Shaping a minibinder against arylsulfate sulfotransferase

A lone tryptophan sits on a helix of the target, an arylsulfate sulfotransferase sequence from Alphaproteobacteria, beside a strand that mixes basic and hydrophobic side chains. A 91-residue minibinder was varied against this site, each round starting from the best design so far. All structures and outcomes were computed predictions about the interface, not measurements.

Target sequence: MKSLVIKRSIVIGGHKTSVSLEEAFWQELKRIAGHQRVTLSSVVGSIDMQRQQGNLSSAIRLFVLEQTRARALDANAQRPDNGAEVSAAG

Starting binder: GYQTIELRSSSGRTVTVTAPDMDVNTLRQILSQALRIIERILREDPADGNEVTVILDGLQASTGEVYELELRATLDDKGEVAELVLLRVRQ

Backbone model:
Amino acid sequence: MKSLVIKRSIVIGGHKTSVSLEEAFWQELKRIAGHQRVTLSSVVGSIDMQRQQGNLSSAIRLFVLEQTRARALDANAQRPDNGAEVSAAG
Amino acid sequence: GYQTIELRSSSGRTVTVTAPDMDVNTLRQILSQALRIIERILREDPADGNEVTVILDGLQASTGEVYELELRATLDDKGEVAELVLLRVRQ
Repeated sequence: MKSLVIKRSIVIGGHKTSVSLEEAFWQELKRIAGHQRVTLSSVVGSIDMQRQQGNLSSAIRLFVLEQTRARALDANAQRPDNGAEVSAAG
Repeated sequence: GYQTIELRSSSGRTVTVTAPDMDVNTLRQILSQALRIIERILREDPADGNEVTVILDGLQASTGEVYELELRATLDDKGEVAELVLLRVRQ
């Protein structure tokens, strides 16, 4: 199955950068920005400022992965406690 | 709802824009700015295919409102913009 990678140009404050991302990552990045009530360009700008990697596309993929893992951990932590009855009241 | 707007490229060609239903004067103002930016991007970094996707912030209407746009540009066989689709508009 071929991966559909789409090159996108992002201009933030007059500065152009390019990212090449699979559509799934792009859609999830947009969902994260919407959930956080910030613009897409703000999220990308923050990732770009903080990245230690030489490639913005990779930094975005890692950001999306980290957000997805954090969301899964939060959903798991909010499950009802299974409650191990470990005490005997005497 | 969507509407169609016509703009002129730097070379004087007609560029057809598909956009959501919103104020046409606002759309023409921000899309004209966007088209010029896309043309500059393409001069500096020609596309690999017949489409480019561009996210632009800081587009200001005469009302003072500032927009972020996501656009898809379709290119003709000479690499010039023939169509735009405004995929997302946000303030």

In the starting model, the binder's third strand paired backbone to backbone with target Ser9 and Val11. Its first helix and a loop lay near target Lys16, while its fourth and fifth strands faced target Trp26, Lys30 and Thr39 through Ser41.

The first round changed isoleucine 41 to serine and glutamate 68 to histidine, giving a worse predicted binder than the start. On the binder's helix, Ile41 had rested against target Ser9 and Lys16, while Glu68, on the fourth strand, had hydrogen bonded to target Leu40 and Ser41. The variant could not be placed reliably, and either loss might have been responsible.

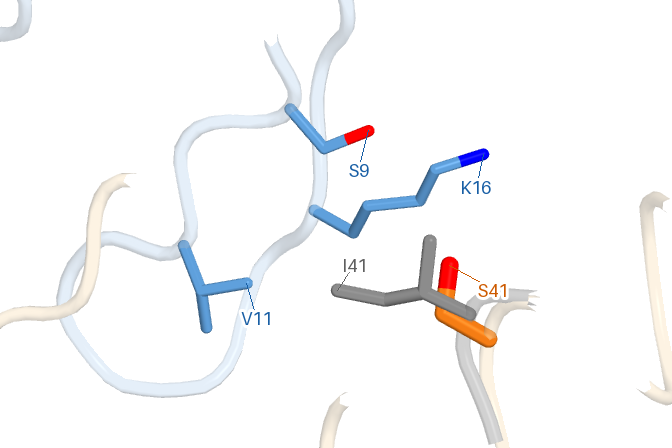
Isoleucine 41 to serine, overlaid on the earlier pose, with the old side chain gray, the new one orange and target Ser9, Val11 and Lys16 blue. Throughout, dashed lines are the polar contacts of just the one model drawn; only those that persist from model to model count as bonds in the text.

Round two evaluated glutamate 68 to glycine alone. This binder was predicted to bind more weakly, and its position was uncertain. A carboxylate suits the backbone amides of target Leu40 and Ser41 at the start of a helix, and glycine has no side chain to accept those hydrogen bonds, which probably explained the loss.

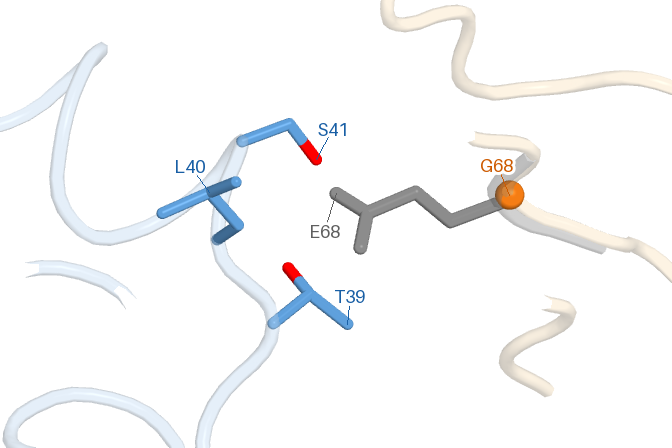
Glutamate 68 to glycine, overlaid on the earlier pose beside target Thr39, Leu40 and Ser41.

With isoleucine 55 to glutamate and glutamate 70 to histidine in round three, predicted affinity diminished. Binder Ile55 had lain against target Ile10 and Trp26, and binder Glu70 had hydrogen bonded to that tryptophan and formed a salt bridge with target Lys30. No dependable pose emerged, perhaps because charge was added at a hydrophobic patch and removed where it had a partner.

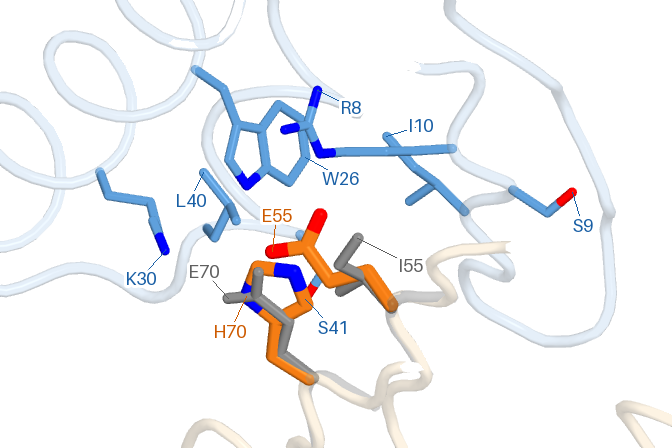
Isoleucine 55 to glutamate and glutamate 70 to histidine, overlaid on the earlier pose near target Ile10, Trp26 and Lys30.

In round four, the computed verdict on threonine 53 to glutamate and aspartate 57 to glutamine was reduced binding. Both belonged to the binder's pairing strand, where their backbones had bonded to target Ser9 and Val11, respectively. The new side chains may have disturbed that pairing, but the complex was too uncertain to show how.

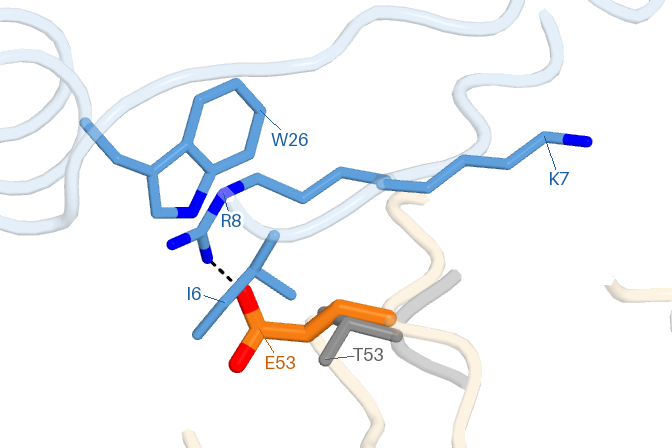
Threonine 53 to glutamate, with target Ile6, Lys7, Arg8 and Trp26.

Round five considered isoleucine 55 to threonine and leucine 56 to phenylalanine, which together worsened modelled binding. These strand neighbours had covered target Ile10, Trp26 and Val11. Threonine offers less hydrophobic surface and phenylalanine needs more room, but without a trustworthy pose neither could be singled out.

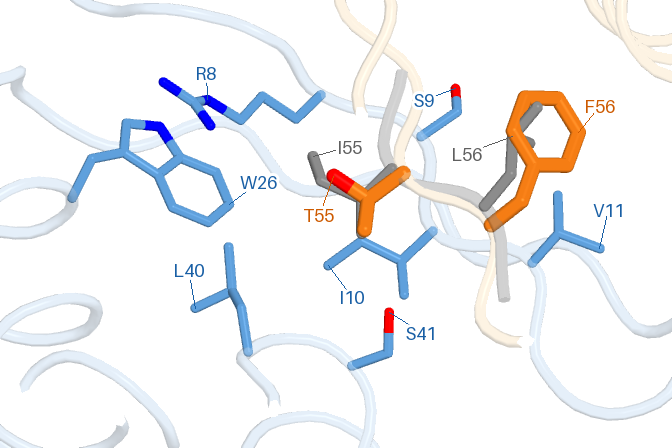
Isoleucine 55 to threonine and leucine 56 to phenylalanine, near target Ile10, Val11 and Trp26.

For aspartate 45 to threonine in round six, binding was expected to fall. This binder loop residue had formed salt bridges with target Lys7 and Lys16, and the variant found no clear placement. The charge probably mattered because no other acid in this design paired with those lysines.

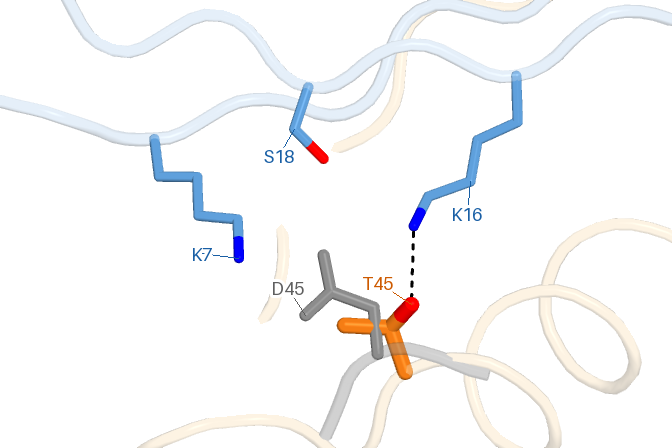
Aspartate 45 to threonine, with target Lys7, Lys16 and Ser18.

The seventh variant, aspartate 45 to glutamine with isoleucine 55 to lysine, was a worse predicted binder than the start, which remained the best design so far. It removed the same loop charge and put a positive side chain where isoleucine had met target Ile10 and Trp26. Either could have accounted for its poorly defined pose.

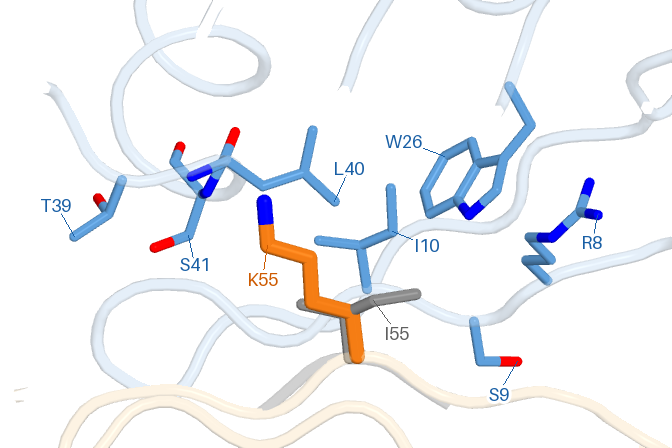
Isoleucine 55 to lysine, overlaid on the earlier pose near target Arg8, Ile10 and Trp26.

Round eight evaluated threonine 53 to isoleucine. This binder was predicted to bind more strongly, and the mutation was carried forward. Like threonine, isoleucine lay against target Arg8 and paired with the backbone of target Ser9, while binder Ile41 gained contact with target Val11. Isoleucine favors strands and may have better suited the hydrocarbon stem of the arginine.

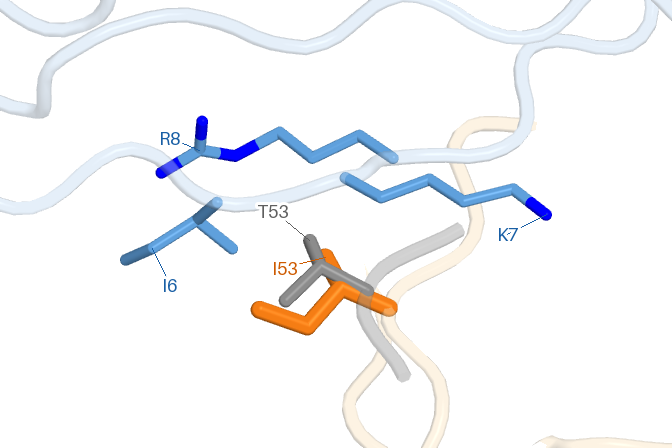
Threonine 53 to isoleucine, with target Ile6, Lys7 and Arg8.

After valine 52 to glutamate and leucine 56 to valine in round nine, predicted affinity improved greatly, and both were kept. Binder Val52 had made no lasting contact, whereas Glu52 reached from the third strand to hydrogen bond with target Ser9 and form a salt bridge with target Lys16. The smaller binder Val56 only grazed target Val11.

The surroundings shifted too. Binder Ile37 met target Val11, binder Asp48 paired with target Lys7, and binder Asp45 gained a backbone hydrogen bond with target Lys16. These gains apparently outweighed losses that included the contact of binder Ile55 with target Trp26 and the backbone bond of binder Asp57 with target Val11.

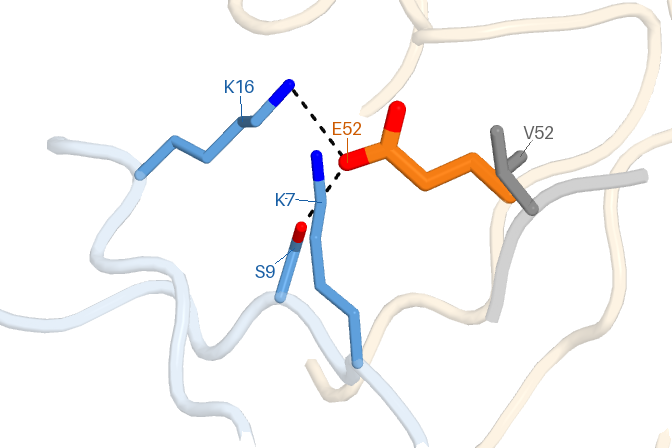
Valine 52 to glutamate, with target Lys7, Ser9 and Lys16.

Round ten considered isoleucine 37 to valine and glutamate 68 to tyrosine, which sharply worsened modelled binding and left the pose unresolved. Valine shortened a helix side chain that had touched target Val11, and tyrosine replaced the carboxylate at target Leu40 and Ser41. The latter loss echoed round two, although both mutations may have contributed.

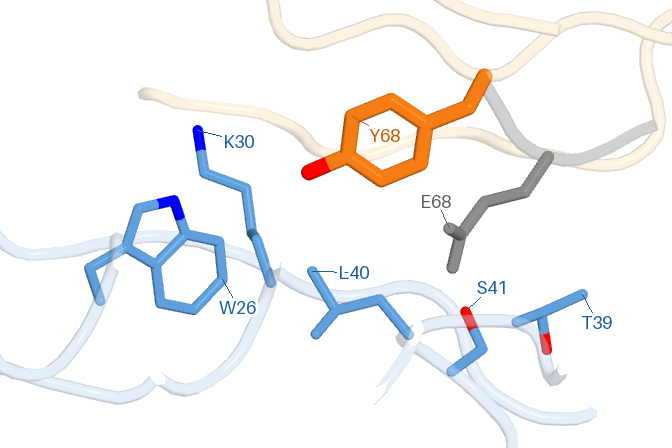
Glutamate 68 to tyrosine, with target Trp26, Lys30, Thr39, Leu40 and Ser41.

For glutamate 52 to leucine in round eleven, binding was expected to fall steeply. Leucine kept no stable hold on target Ser9 or Lys16, and binder Asp45 lost its backbone bond with that lysine. Some contacts with target Val11 and Trp26 returned without compensating. This single mutation suggested that the glutamate had supplied much of the gain in round nine.

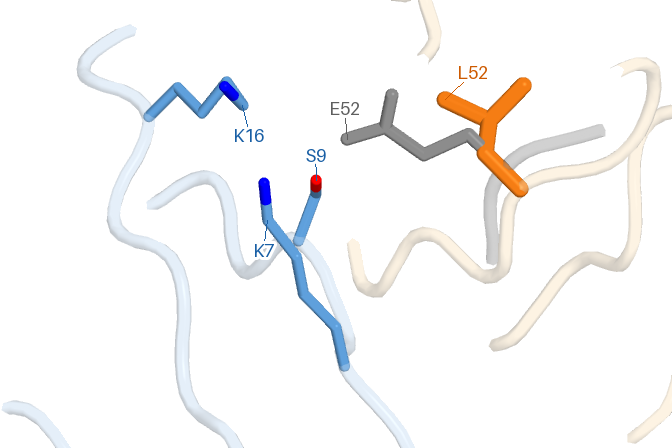
Glutamate 52 to leucine, with target Lys7, Ser9 and Lys16.

The twelfth variant, isoleucine 55 to tyrosine, was a worse predicted binder than the best design so far. Tyrosine preserved the strand pairing, added a hydrogen bond to target Arg8 and reached target Lys30 and Leu40. The contacts did not explain the decline, a reminder that touching more of a target need not mean fitting it better.

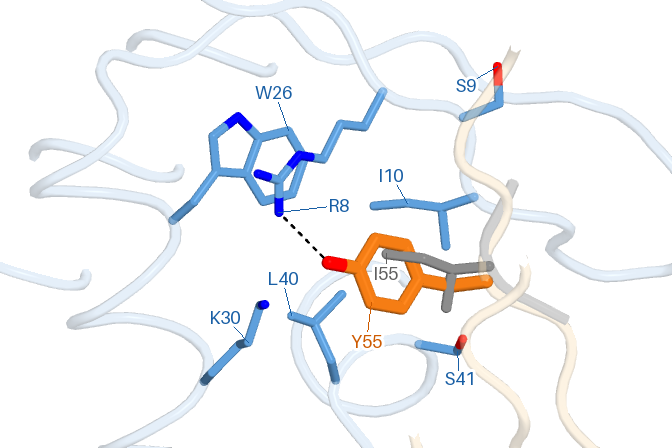
Isoleucine 55 to tyrosine, with target Arg8, Ile10, Trp26, Lys30 and Leu40.

Round thirteen evaluated threonine 26 to aspartate and isoleucine 53 to threonine. This binder was predicted to bind more weakly. Binder position 26, on the first helix, had no persistent target contact in either form, and position 53 kept its partners. Elsewhere, some packing was gained, but binder Glu70 lost a salt bridge it had by then formed with target Arg8. Undoing round eight was a plausible cause, though not an isolated one.

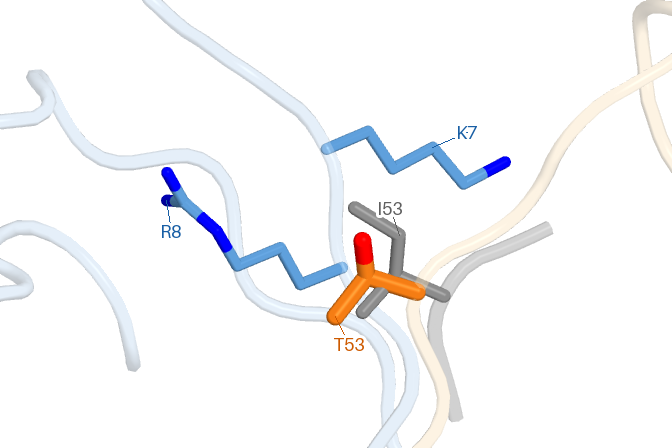
Isoleucine 53 to threonine, with target Lys7 and Arg8.

With arginine 40 to aspartate and isoleucine 53 to threonine in round fourteen, predicted affinity diminished greatly. Binder Arg40 had reached from the helix to hydrogen bond with the backbone of target Gly14, which the short, acidic aspartate did not do. The bridge to target Arg8 also disappeared again. The larger drop than in round thirteen hinted at a cost from replacing the arginine.

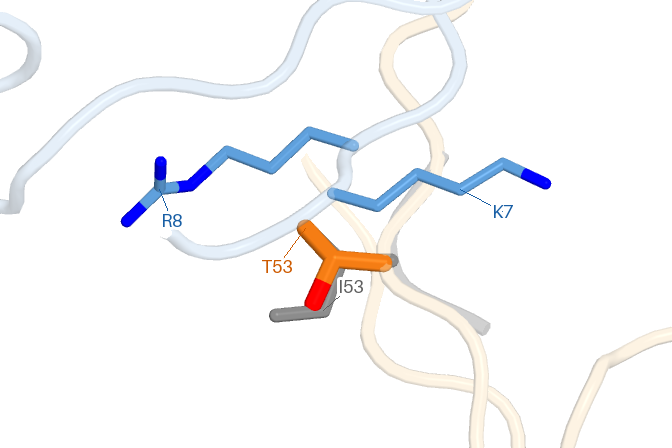
Isoleucine 53 to threonine, beside target Lys7 and Arg8.

In round fifteen, the computed verdict on glutamate 68 to glutamine was greatly reduced binding. Glutamate had nestled against target Thr39 and Leu40, bonding to the backbone of target Leu40 and Ser41 and to the serine's side chain. Glutamine, although almost the same size, merely brushed the leucine. The site therefore seemed to need the charged carboxylate itself.

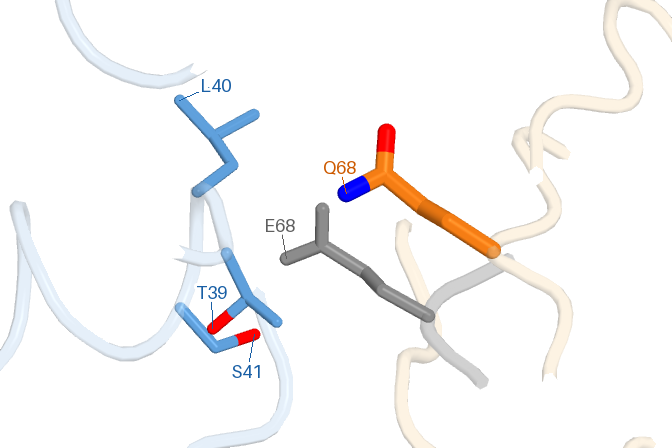
Glutamate 68 to glutamine, with target Thr39, Leu40 and Ser41.

Round sixteen considered aspartate 57 to proline and arginine 88 to aspartate, which together improved modelled binding and were carried forward. Proline gave up a hydrogen bond to target Thr39 but fitted against target Val11 and Ser41. On the binder's fifth strand, Arg88 had held a positive charge near target Lys30, and aspartate turned that likely repulsion into a salt bridge.

Binder Arg90 also bonded to the backbone of target Lys30 and binder Ile55 regained target Trp26, while binder Asp45 lost its salt bridge with target Lys16. The charge reversal offered the simplest explanation, but its share could not be separated from the proline's.

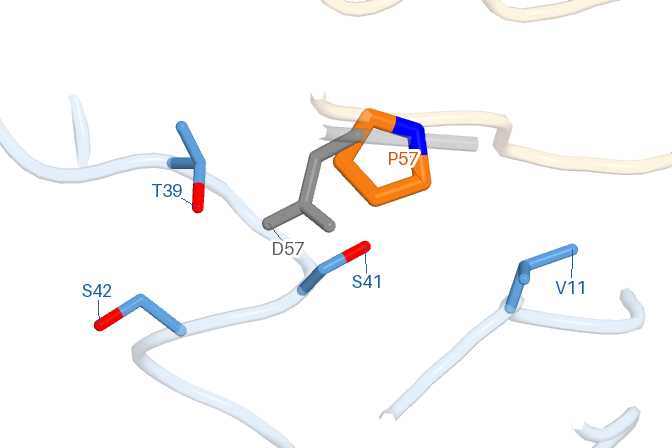
Aspartate 57 to proline, with target Val11, Thr39, Ser41 and Ser42.

For aspartate 45 to arginine and isoleucine 53 to threonine in round seventeen, binding was expected to hold about level, and neither was adopted. Both positions kept their contacts. Unlike in round six, binder Asp48 and Glu52 now paired with target Lys7 and Lys16, which may have made the charge at binder position 45 dispensable.

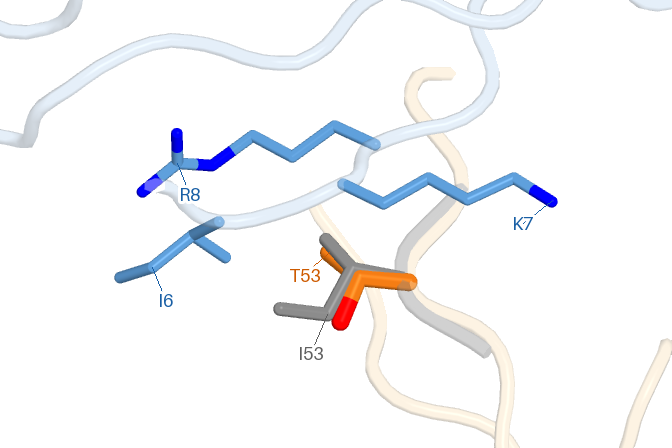
Isoleucine 53 to threonine, with target Ile6, Lys7 and Arg8.

The eighteenth variant, glutamate 68 to proline with glutamate 70 to lysine, was a far worse predicted binder and had no reliable pose. Proline removed the carboxylate facing target Leu40 and Ser41. Lysine put a positive charge where glutamate had bridged target Arg8 and Lys30 and bonded to target Trp26, probably replacing attraction with repulsion.

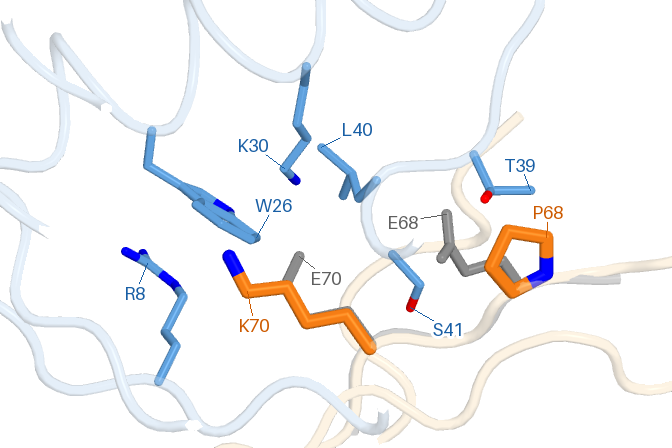
Glutamate 68 to proline and glutamate 70 to lysine, overlaid on the earlier pose near target Arg8, Trp26, Lys30, Leu40 and Ser41.

Round nineteen evaluated proline 57 to tyrosine and glutamate 68 to serine. This binder was predicted to bind far more weakly, and its placement was doubtful. Tyrosine may have crowded the space by target Val11 and Ser41, while serine was probably too short to reproduce the glutamate's hydrogen bonds.

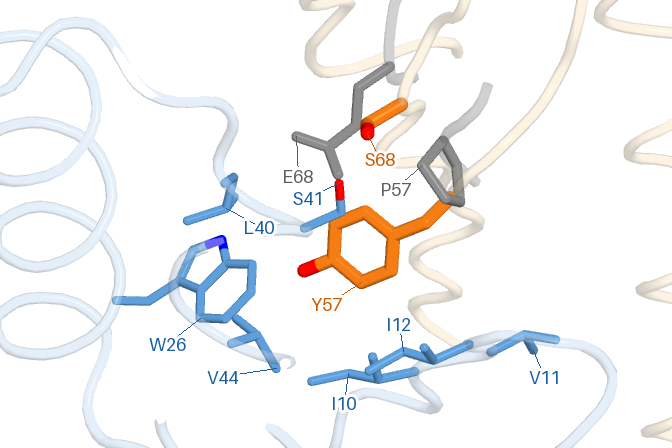
Proline 57 to tyrosine and glutamate 68 to serine, near target Val11, Ile12, Leu40 and Ser41.

The best design overall came from round sixteen, with a confidently modelled interface and far better predicted binding than the start. It carried valine 52 to glutamate, threonine 53 to isoleucine, leucine 56 to valine, aspartate 57 to proline and arginine 88 to aspartate.

Final binder: GYQTIELRSSSGRTVTVTAPDMDVNTLRQILSQALRIIERILREDPADGNEEIVIVPGLQASTGEVYELELRATLDDKGEVAELVLLDVRQ

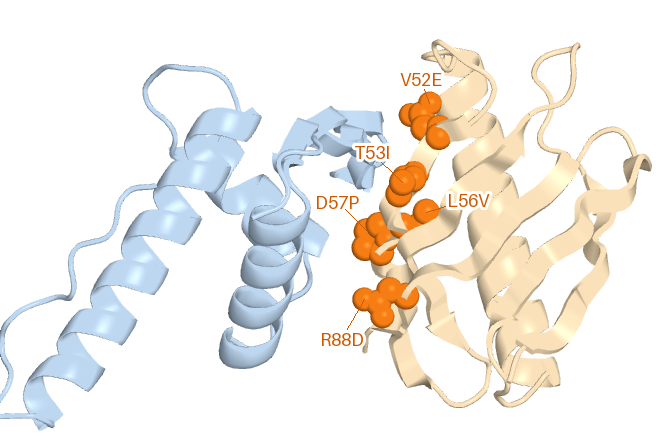
The final complex, with the target pale blue, the binder pale orange and the side chains that differ from the start as orange spheres.

The predictions favored a binder strand paired with target Ser9 and Val11 and bearing moderately sized hydrophobic side chains: Ile53 against target Arg8, and Ile55 against target Ile10 and Trp26. Binder Ile37, Ile41 and Pro57 covered target Val11. Around this core they favored well-placed acids, most clearly binder Glu68 at target Leu40 and Ser41 and binder Glu52 at target Ser9 and Lys16. Binder Asp48, Glu70 and Asp88 matched the target's other nearby positive charges, although none was tested alone.

The predictions disfavored replacing binder Glu52 or Glu68, even with glutamine at the latter, and enlarging binder Ile55 to tyrosine. Paired mutations also argued, less directly, against a polar or charged residue at binder position 55, against losing binder Arg40, and against positive charges at binder positions 70 and 88, which faced target Lys30.